The starting design was a nanobody directed at a bacterial shikimate kinase. All structures and effects on binding described here were computed, and none was measured. Residues are numbered sequentially along each chain, without an antibody numbering scheme.

Target sequence: MLAVGTPTGRRRGVWISLIGFMGSGKSTVASLLGERALLPVVDLDREIVRREGAGIGELFRSRGETGFRAAELAALNALAPDADLVVACGGGLVTTPAAVARLRASGCVIWLDAPWETLQTRLAAAAAAGDDRPLLAAGDWEAARALDGARRPLYARAADFRVRTDQTAPEVTARRALTRHVAWQRQRAAVGT

Starting nanobody sequence: QVQLQESGGGLVQAGGSLRLSCAASGNTISDYSIGWYRQAPGKERELVAGIFTEGITFYADSVKGRFTISRDNAKNTVYLQMNSLKPEDTAVYYCAVAPERGGFRFNGFDYWGQGTQVTVSS

Structure prediction before any mutation:
Amino acid sequence: MLAVGTPTGRRRGVWISLIGFMGSGKSTVASLLGERALLPVVDLDREIVRREGAGIGELFRSRGETGFRAAELAALNALAPDADLVVACGGGLVTTPAAVARLRASGCVIWLDAPWETLQTRLAAAAAAGDDRPLLAAGDWEAARALDGARRPLYARAADFRVRTDQTAPEVTARRALTRHVAWQRQRAAVGT
Amino acid sequence: QVQLQESGGGLVQAGGSLRLSCAASGNTISDYSIGWYRQAPGKERELVAGIFTEGITFYADSVKGRFTISRDNAKNTVYLQMNSLKPEDTAVYYCAVAPERGGFRFNGFDYWGQGTQVTVSS
Repeated sequence: MLAVGTPTGRRRGVWISLIGFMGSGKSTVASLLGERALLPVVDLDREIVRREGAGIGELFRSRGETGFRAAELAALNALAPDADLVVACGGGLVTTPAAVARLRASGCVIWLDAPWETLQTRLAAAAAAGDDRPLLAAGDWEAARALDGARRPLYARAADFRVRTDQTAPEVTARRALTRHVAWQRQRAAVGT
Repeated sequence: QVQLQESGGGLVQAGGSLRLSCAASGNTISDYSIGWYRQAPGKERELVAGIFTEGITFYADSVKGRFTISRDNAKNTVYLQMNSLKPEDTAVYYCAVAPERGGFRFNGFDYWGQGTQVTVSS
């Protein structure tokens, strides 16, 4: 017998979820964290694209914010309930309370944080390397900065821990994230005894 | 697909005011982040103001305190109120769908037309 979610004594999967603005290093840190923890890595934006058959920009244009957030939440809810995962989340997921609740119900949520100047430098370098668009006129950078600033309280509220990604190698960041996750698990196991 | 139509440009003396409109059809404008761009002759197109779906607004430094972006969901329209206009504000003004949320990008959607001309005489 297979039950949806956690009923009938089936083990519920534990996630290490990474949130943060674009350029915070989520994809790189998620990959390194998965290697260290021996866990599968889910990039939620890639999962949305796979499920919907359309790119993120196309989904926003065709379905608007409401439709995209619905597809994002559906992708999150479709992840196997018994899988232990590293989940790399899109920068705007935290604007959806149900998505935040889903992440927090499954495990430790880690905010990968960096100052705006670091985020901008990383995004500009990715653009120069031929990474995906949009790549931004000066005014677009100011808009991105405003959005990062407005989202910081949402990241802070959603996260169990904040881990800085500036001034340290991504491998160090991944180690710090894993340490926070292990501590989080130990605290929850002690309460459950 | 959402379609946007700009209006409200014209000729105005320095120090004057104009209100630009960006009317949406096909979809609800509040589901989209909307940016106002301008392009002066011989210059690259620049984002001057934006309103995100969360209601957060942005202004380029060159227009802060003079321009105000707003959204009227009942009229399915975004406005750009431009006060204290300067000759440097002379440009063709375009509204566009702002960036996708996953990887912050501004993507104009197809509004093949001329935009709306704003000319500020000295």

All three binding loops met the target. In CDR1, D31 and Y32 hydrogen-bonded to the target stretch from R61 to T66. In CDR2, F52, I56 and F58 lay against the helix bearing target A143, L147 and A150, while E54 formed a salt bridge with target R151. In CDR3, E100 and R101 rested on target F60, F104 on target A143 and F106 on target D140, which also accepted a hydrogen bond from framework Y37. This design served as the current lead until a mutant outperformed it.

The mutant D31Y+F58Y+R101Y came out behind in the prediction. It could not be placed reliably on the target, so its contacts were unknown. Tyrosine removed R101's positive charge from the vicinity of target R69 and R151, but it also replaced the small D31 side chain that had hydrogen-bonded to target T66.

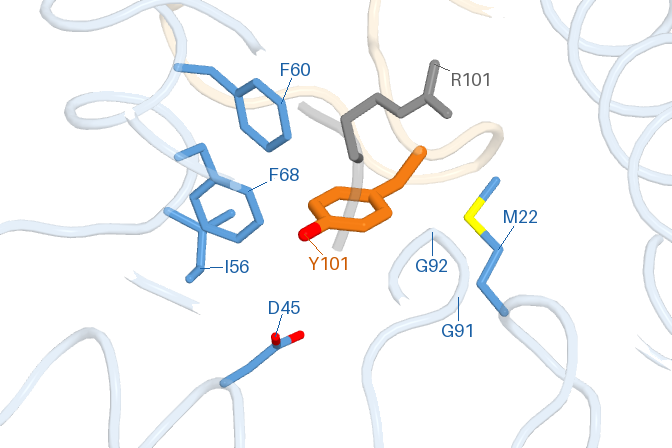
R101Y, overlaid on the earlier pose near target M22, D45 and F60, with the old side chain gray, the new one orange and target residues blue. In every panel, a dashed line is a polar contact in that particular model; some don't hold up in repeat predictions, and the text doesn't count them.

With Y32W+E100Y+F104V, predicted binding was much weaker, and no dependable pose emerged. Y32 had fitted against target R61 and G64, where tryptophan may have been awkward, and valine offered less surface than F104 for covering target A143. The share due to each substitution was unclear.

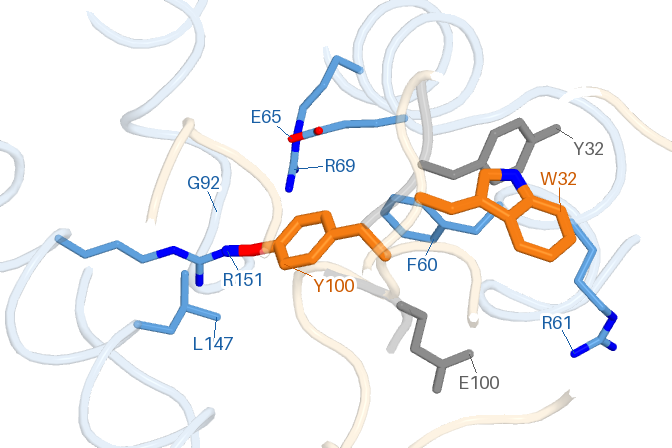
E100Y and Y32W with target F60, R61, E65 and R151.

T57I+E100F+R105Y was disfavored by the calculation. T57 in CDR2 had made no consistent contact, R105 in CDR3 had only grazed target D132, and E100 had lain on target F60. With the mutant's placement uncertain, these contacts did not explain the loss.

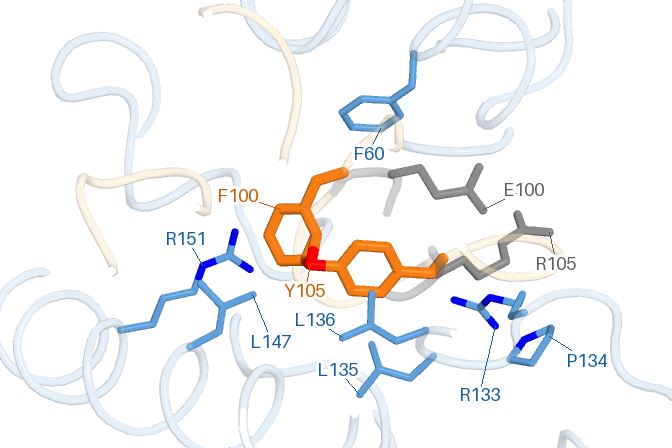
R105Y and E100F with target F60, R133, L135 and R151.

Predicted affinity fell sharply for Y32G+G102E, again without a trustworthy pose. Glycine removed the ring that had lain against target R61 and G64. G102 in CDR3 had brushed target D45, F60 and G91, so a glutamate there may have brought two negative charges together.

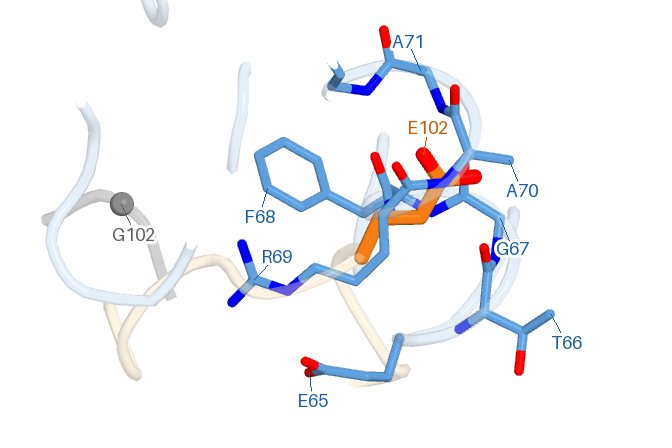
G102E, overlaid on the earlier pose, with target E65, F68, R69 and E72.

D31Q+E100R was expected to hurt binding. Its orientation was unresolved, but the longer glutamine may have disturbed D31's close fit with target T66, and arginine added positive charge beside R101, already near target R69 and R151.

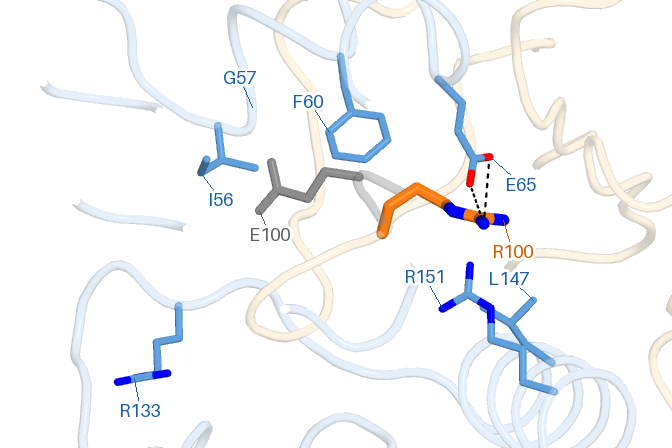
E100R with target F60, E65, R133 and R151.

N27Y+F52V+F109Y also finished behind in the prediction and lacked a settled pose. N27 in CDR1 had merely skimmed target S62, and F109 in CDR3 had no lasting contact. The likeliest cost was shrinking F52, whose ring had covered target A143 and L147.

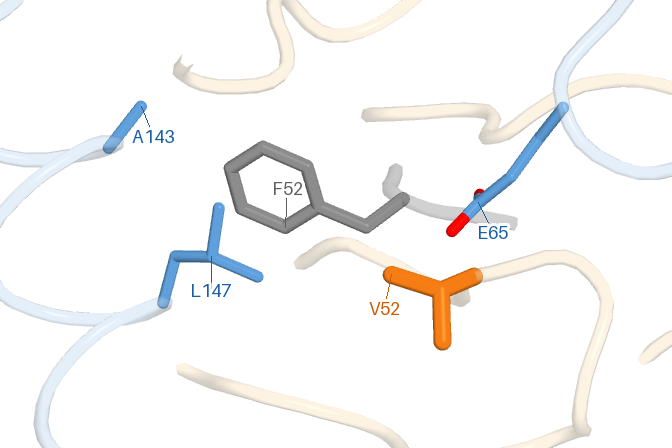
F52V with target E65, A143 and L147.

For I56F+F104W+Y111R, predicted binding was stronger. F56 covered target A146 as well as A150, and W104 extended from target A143 to D140. Alanines leave shallow, nonpolar patches on a helix, which broad rings probably suited. R111, like the CDR3 tyrosine it replaced, made no steady contact. Elsewhere, binder S33 gained a hydrogen bond to target E65, while D31 and Y32 gave up some contacts. This mutant became the current lead.

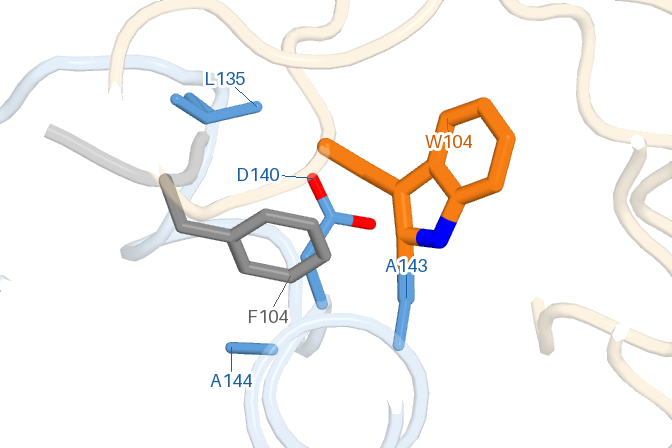
F104W with target L135, D140, A143 and A144, the old binder overlaid on the new pose.

Adding D31Q+T53K+R101D decreased predicted affinity. In the current lead, D31 bonded to target E65 and T66, T53 in CDR2 leaned on target E65, and R101 now touched target M22 and paired with D45. The mutant bound in a different pose: Q31 and K53 made no stable contact, and D101 paired with target R180. Reversing the charge beside target D45 may have helped dislodge the loop.

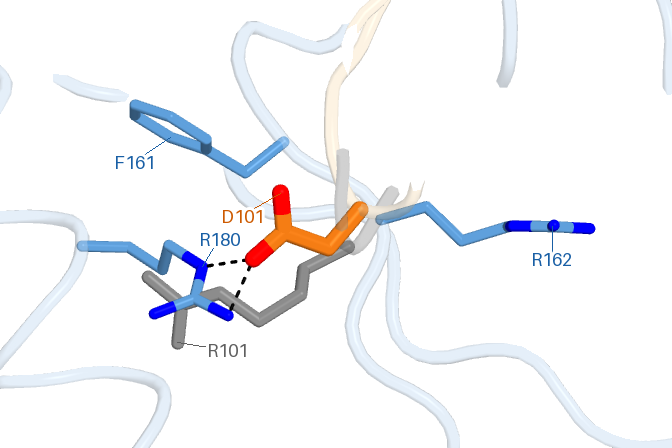
R101D with target F161, R162 and R180, the old binder overlaid on the new pose.

F58W+R101M left predicted binding essentially unchanged and was not kept. W58 added target A143 to the E142 and A146 contacts of F58, while M101 exchanged target M22 and the D45 salt bridge for contact with R69. Either these effects canceled or neither mattered much.

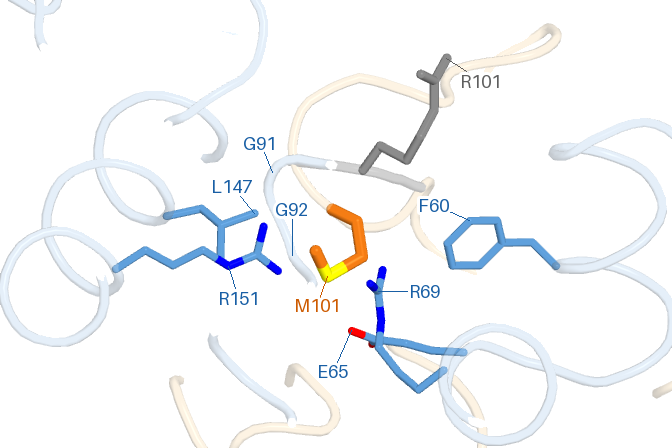
R101M with target F60, E65, R69 and R151.

The calculation strongly disfavored F56I+F58L, which yielded no reliable placement. Both substitutions kept hydrophobic character but removed rings lying over target E142, A146 and A150. This suggested that the helix rewarded the size and flat shape of the side chains as well as their hydrophobicity.

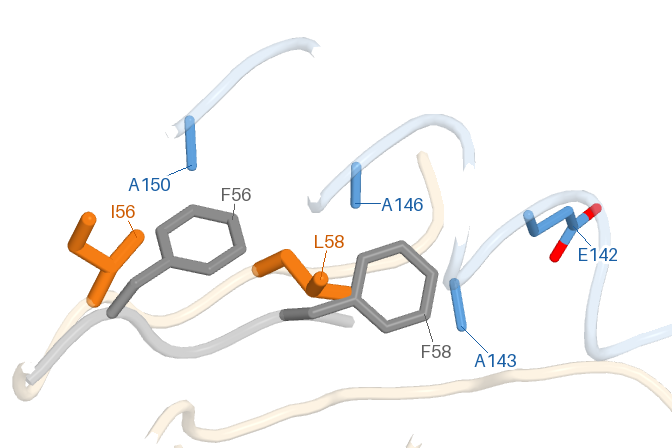
F56I and F58L with target E142, A143, A146 and A150.

E54T+G103F came out far behind in the prediction, its pose undetermined. Threonine could not preserve E54's salt bridge to target R151. G103 in CDR3 had lightly touched target M22 and L135, and phenylalanine may have crowded that space or restricted the loop's backbone.

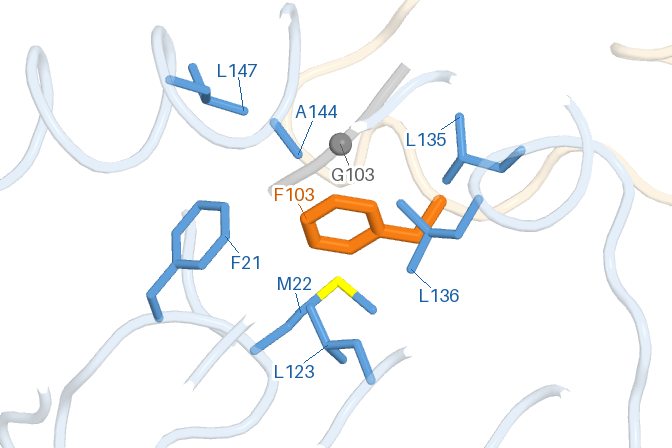
G103F, overlaid on the earlier pose, with target F21, M22, L135 and L136.

With E100Y+R101P+G102H, predicted affinity increased greatly. The pose shifted, and H102, replacing a glycine that had scarcely reached the target, nestled against target I56, F60 and F68 and hydrogen-bonded to D45. Histidine's polar ring plausibly suited this mixture of nonpolar walls and an acid. P101 gave up the D45 salt bridge, lay against target M22 and L147, and may have stiffened the loop. Y100 kept target F60, reached E65 and hydrogen-bonded to R69 and R151. Although E100Y had appeared in an earlier losing combination, here all three substitutions passed into the current lead.

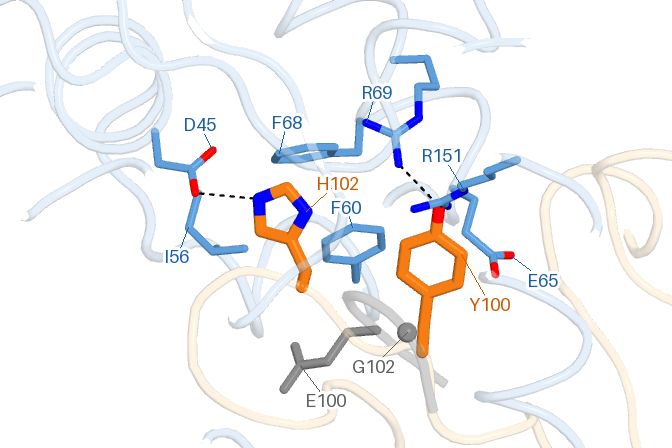
G102H and E100Y with target D45, F60, F68, R69 and R151, the old binder overlaid on the new pose.

Y100E+F106G was favored by the calculation and became the current lead. In a further shift of pose, the restored E100 traded the tyrosine's contacts for packing on target L147 and a salt bridge with R151, despite sitting near the acidic target E65. G106 relinquished target L136, W141 and A144, but W104 picked up target P134 and L136. Removing one ring may have made room for the other.

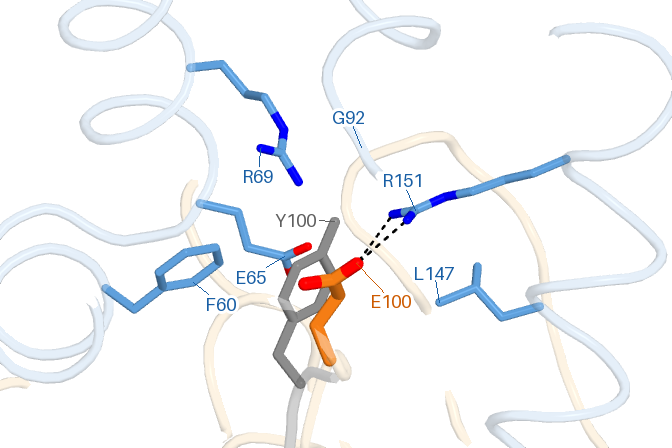
Y100E with target F60, E65, R69 and R151.

A98R+G108N was expected to help, and it too was carried forward. Neither original CDR3 residue had made steady contact. R98 now formed a salt bridge with target D140, whereas N108 only grazed target R61, making the new charge pair the likelier contributor. Binder E100 also gained a hydrogen bond with target E65 involving the backbone.

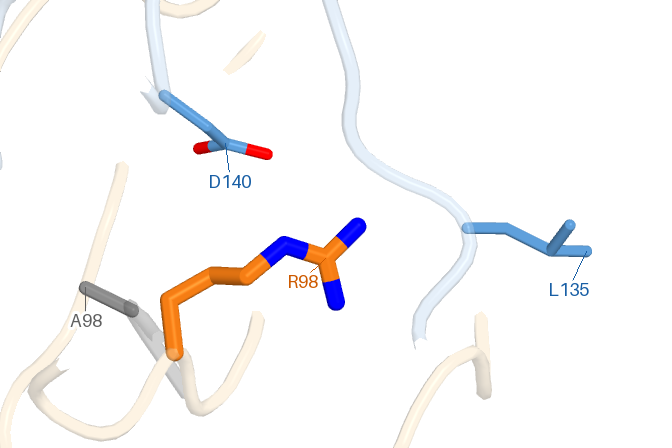
A98R with target L135 and D140.

Predicted binding was far weaker for F58I+E100G. I58 retained target A143 but lost E142 and A146. G100 only brushed target F60, forfeiting the E65 hydrogen bond and the salt bridges that E100 by then made with both target R69 and R151. Packing and charge pairing were lost together, so neither could take sole blame.

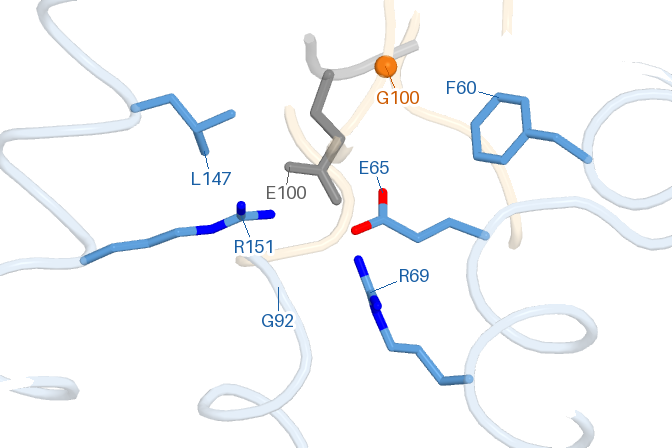
E100G with target E65, R69 and R151.

D31Q+H102M caused a large decrease in predicted affinity. Q31 kept the backbone bond to target E65 but lost T66. As the pose moved, M102 settled on target A144, away from the pocket of M22, D45, F60, F68 and G90 that histidine had filled. Methionine probably could not replace histidine's hydrogen bond to D45.

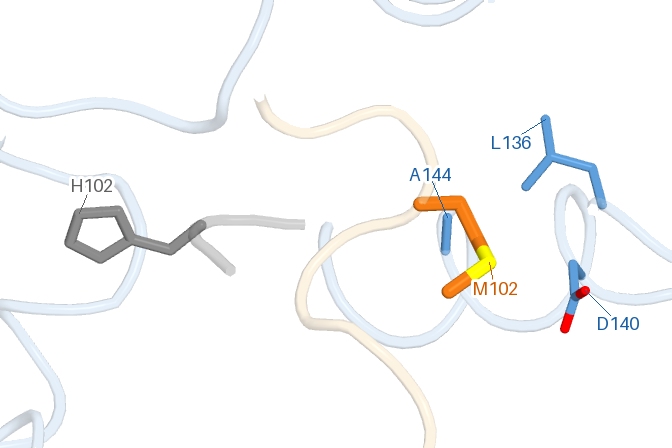
H102M with target L136, D140 and A144, the old binder overlaid on the new pose.

P99A+G103R was expected to hurt considerably. Alanine lost the contact that P99 in CDR3 had made with target F60. Where glycine had skimmed target G57 and F60, R103 pressed against target I56 and F68 and brought its positive charge near R69. Repulsion and a looser loop may both have contributed.

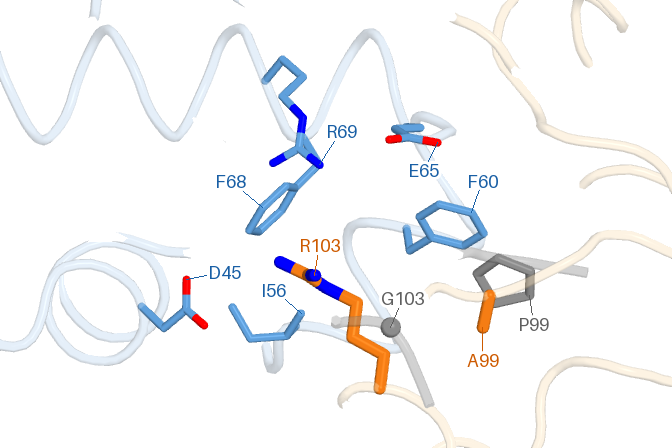
G103R and P99A with target I56, F60, F68 and R69.

The calculation heavily disfavored F109I+D110G. At the end of CDR3, I109 made only glancing contact with target D140, and G110 lost the aspartate's contact with target L135. Binder S33 also lost its bonds to target E65 as CDR1 contacts rearranged. Such modest local changes did not readily explain the size of the loss; the original residues may have supported the loop's shape.

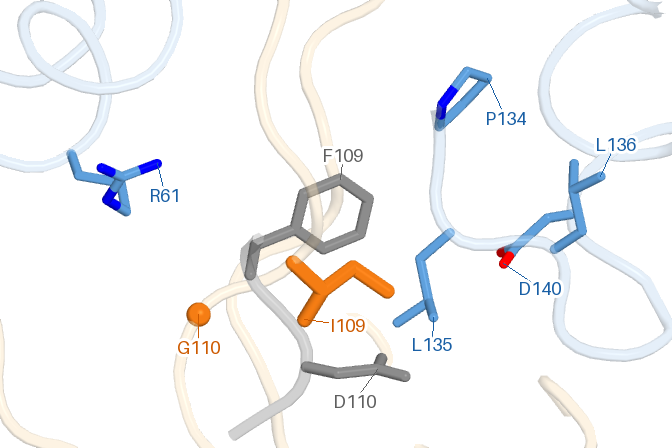
F109I and D110G with target R61, L135 and D140.

The best design overall was the lead reached with A98R+G108N. It differed from the start by I56F+A98R+R101P+G102H+F104W+F106G+G108N+Y111R, with E100 changed and then restored. Its interface was modelled with confidence, and its predicted binding was far stronger than that of the starting nanobody.

Final nanobody sequence: QVQLQESGGGLVQAGGSLRLSCAASGNTISDYSIGWYRQAPGKERELVAGIFTEGFTFYADSVKGRFTISRDNAKNTVYLQMNSLKPEDTAVYYCAVRPEPHGWRGNNFDRWGQGTQVTVSS

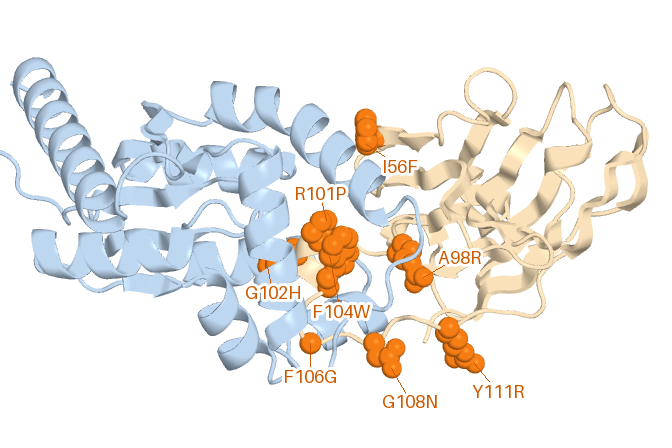
The final complex, with the target pale blue, the binder pale orange and side chains differing from the start as orange spheres.

No substitution was tested alone, so the lessons rest on patterns across combinations. The predictions favored aromatic side chains at binder positions 52, 56 and 58 over the alanine-rich target helix from E142 to A150, and W104 against target P134, L136, W141 and A144. They favored P99 and P101 against nonpolar target residues, and H102 filling the pocket by target F60 and F68 while bonding to D45. Complementary charges surrounded this packing: binder E54 with target R151, E100 with R69 and R151, R98 with D140, and R105 with D45. A small polar D31, with Y32 and S33, held the target stretch from R61 to T66.

The predictions disfavored combinations that shrank the CDR2 rings, enlarged D31, replaced H102, put bulk at G103, or altered F109 and D110 together. They also suggested avoiding positive charge near target R69 and R151 and negative charge beside target D45.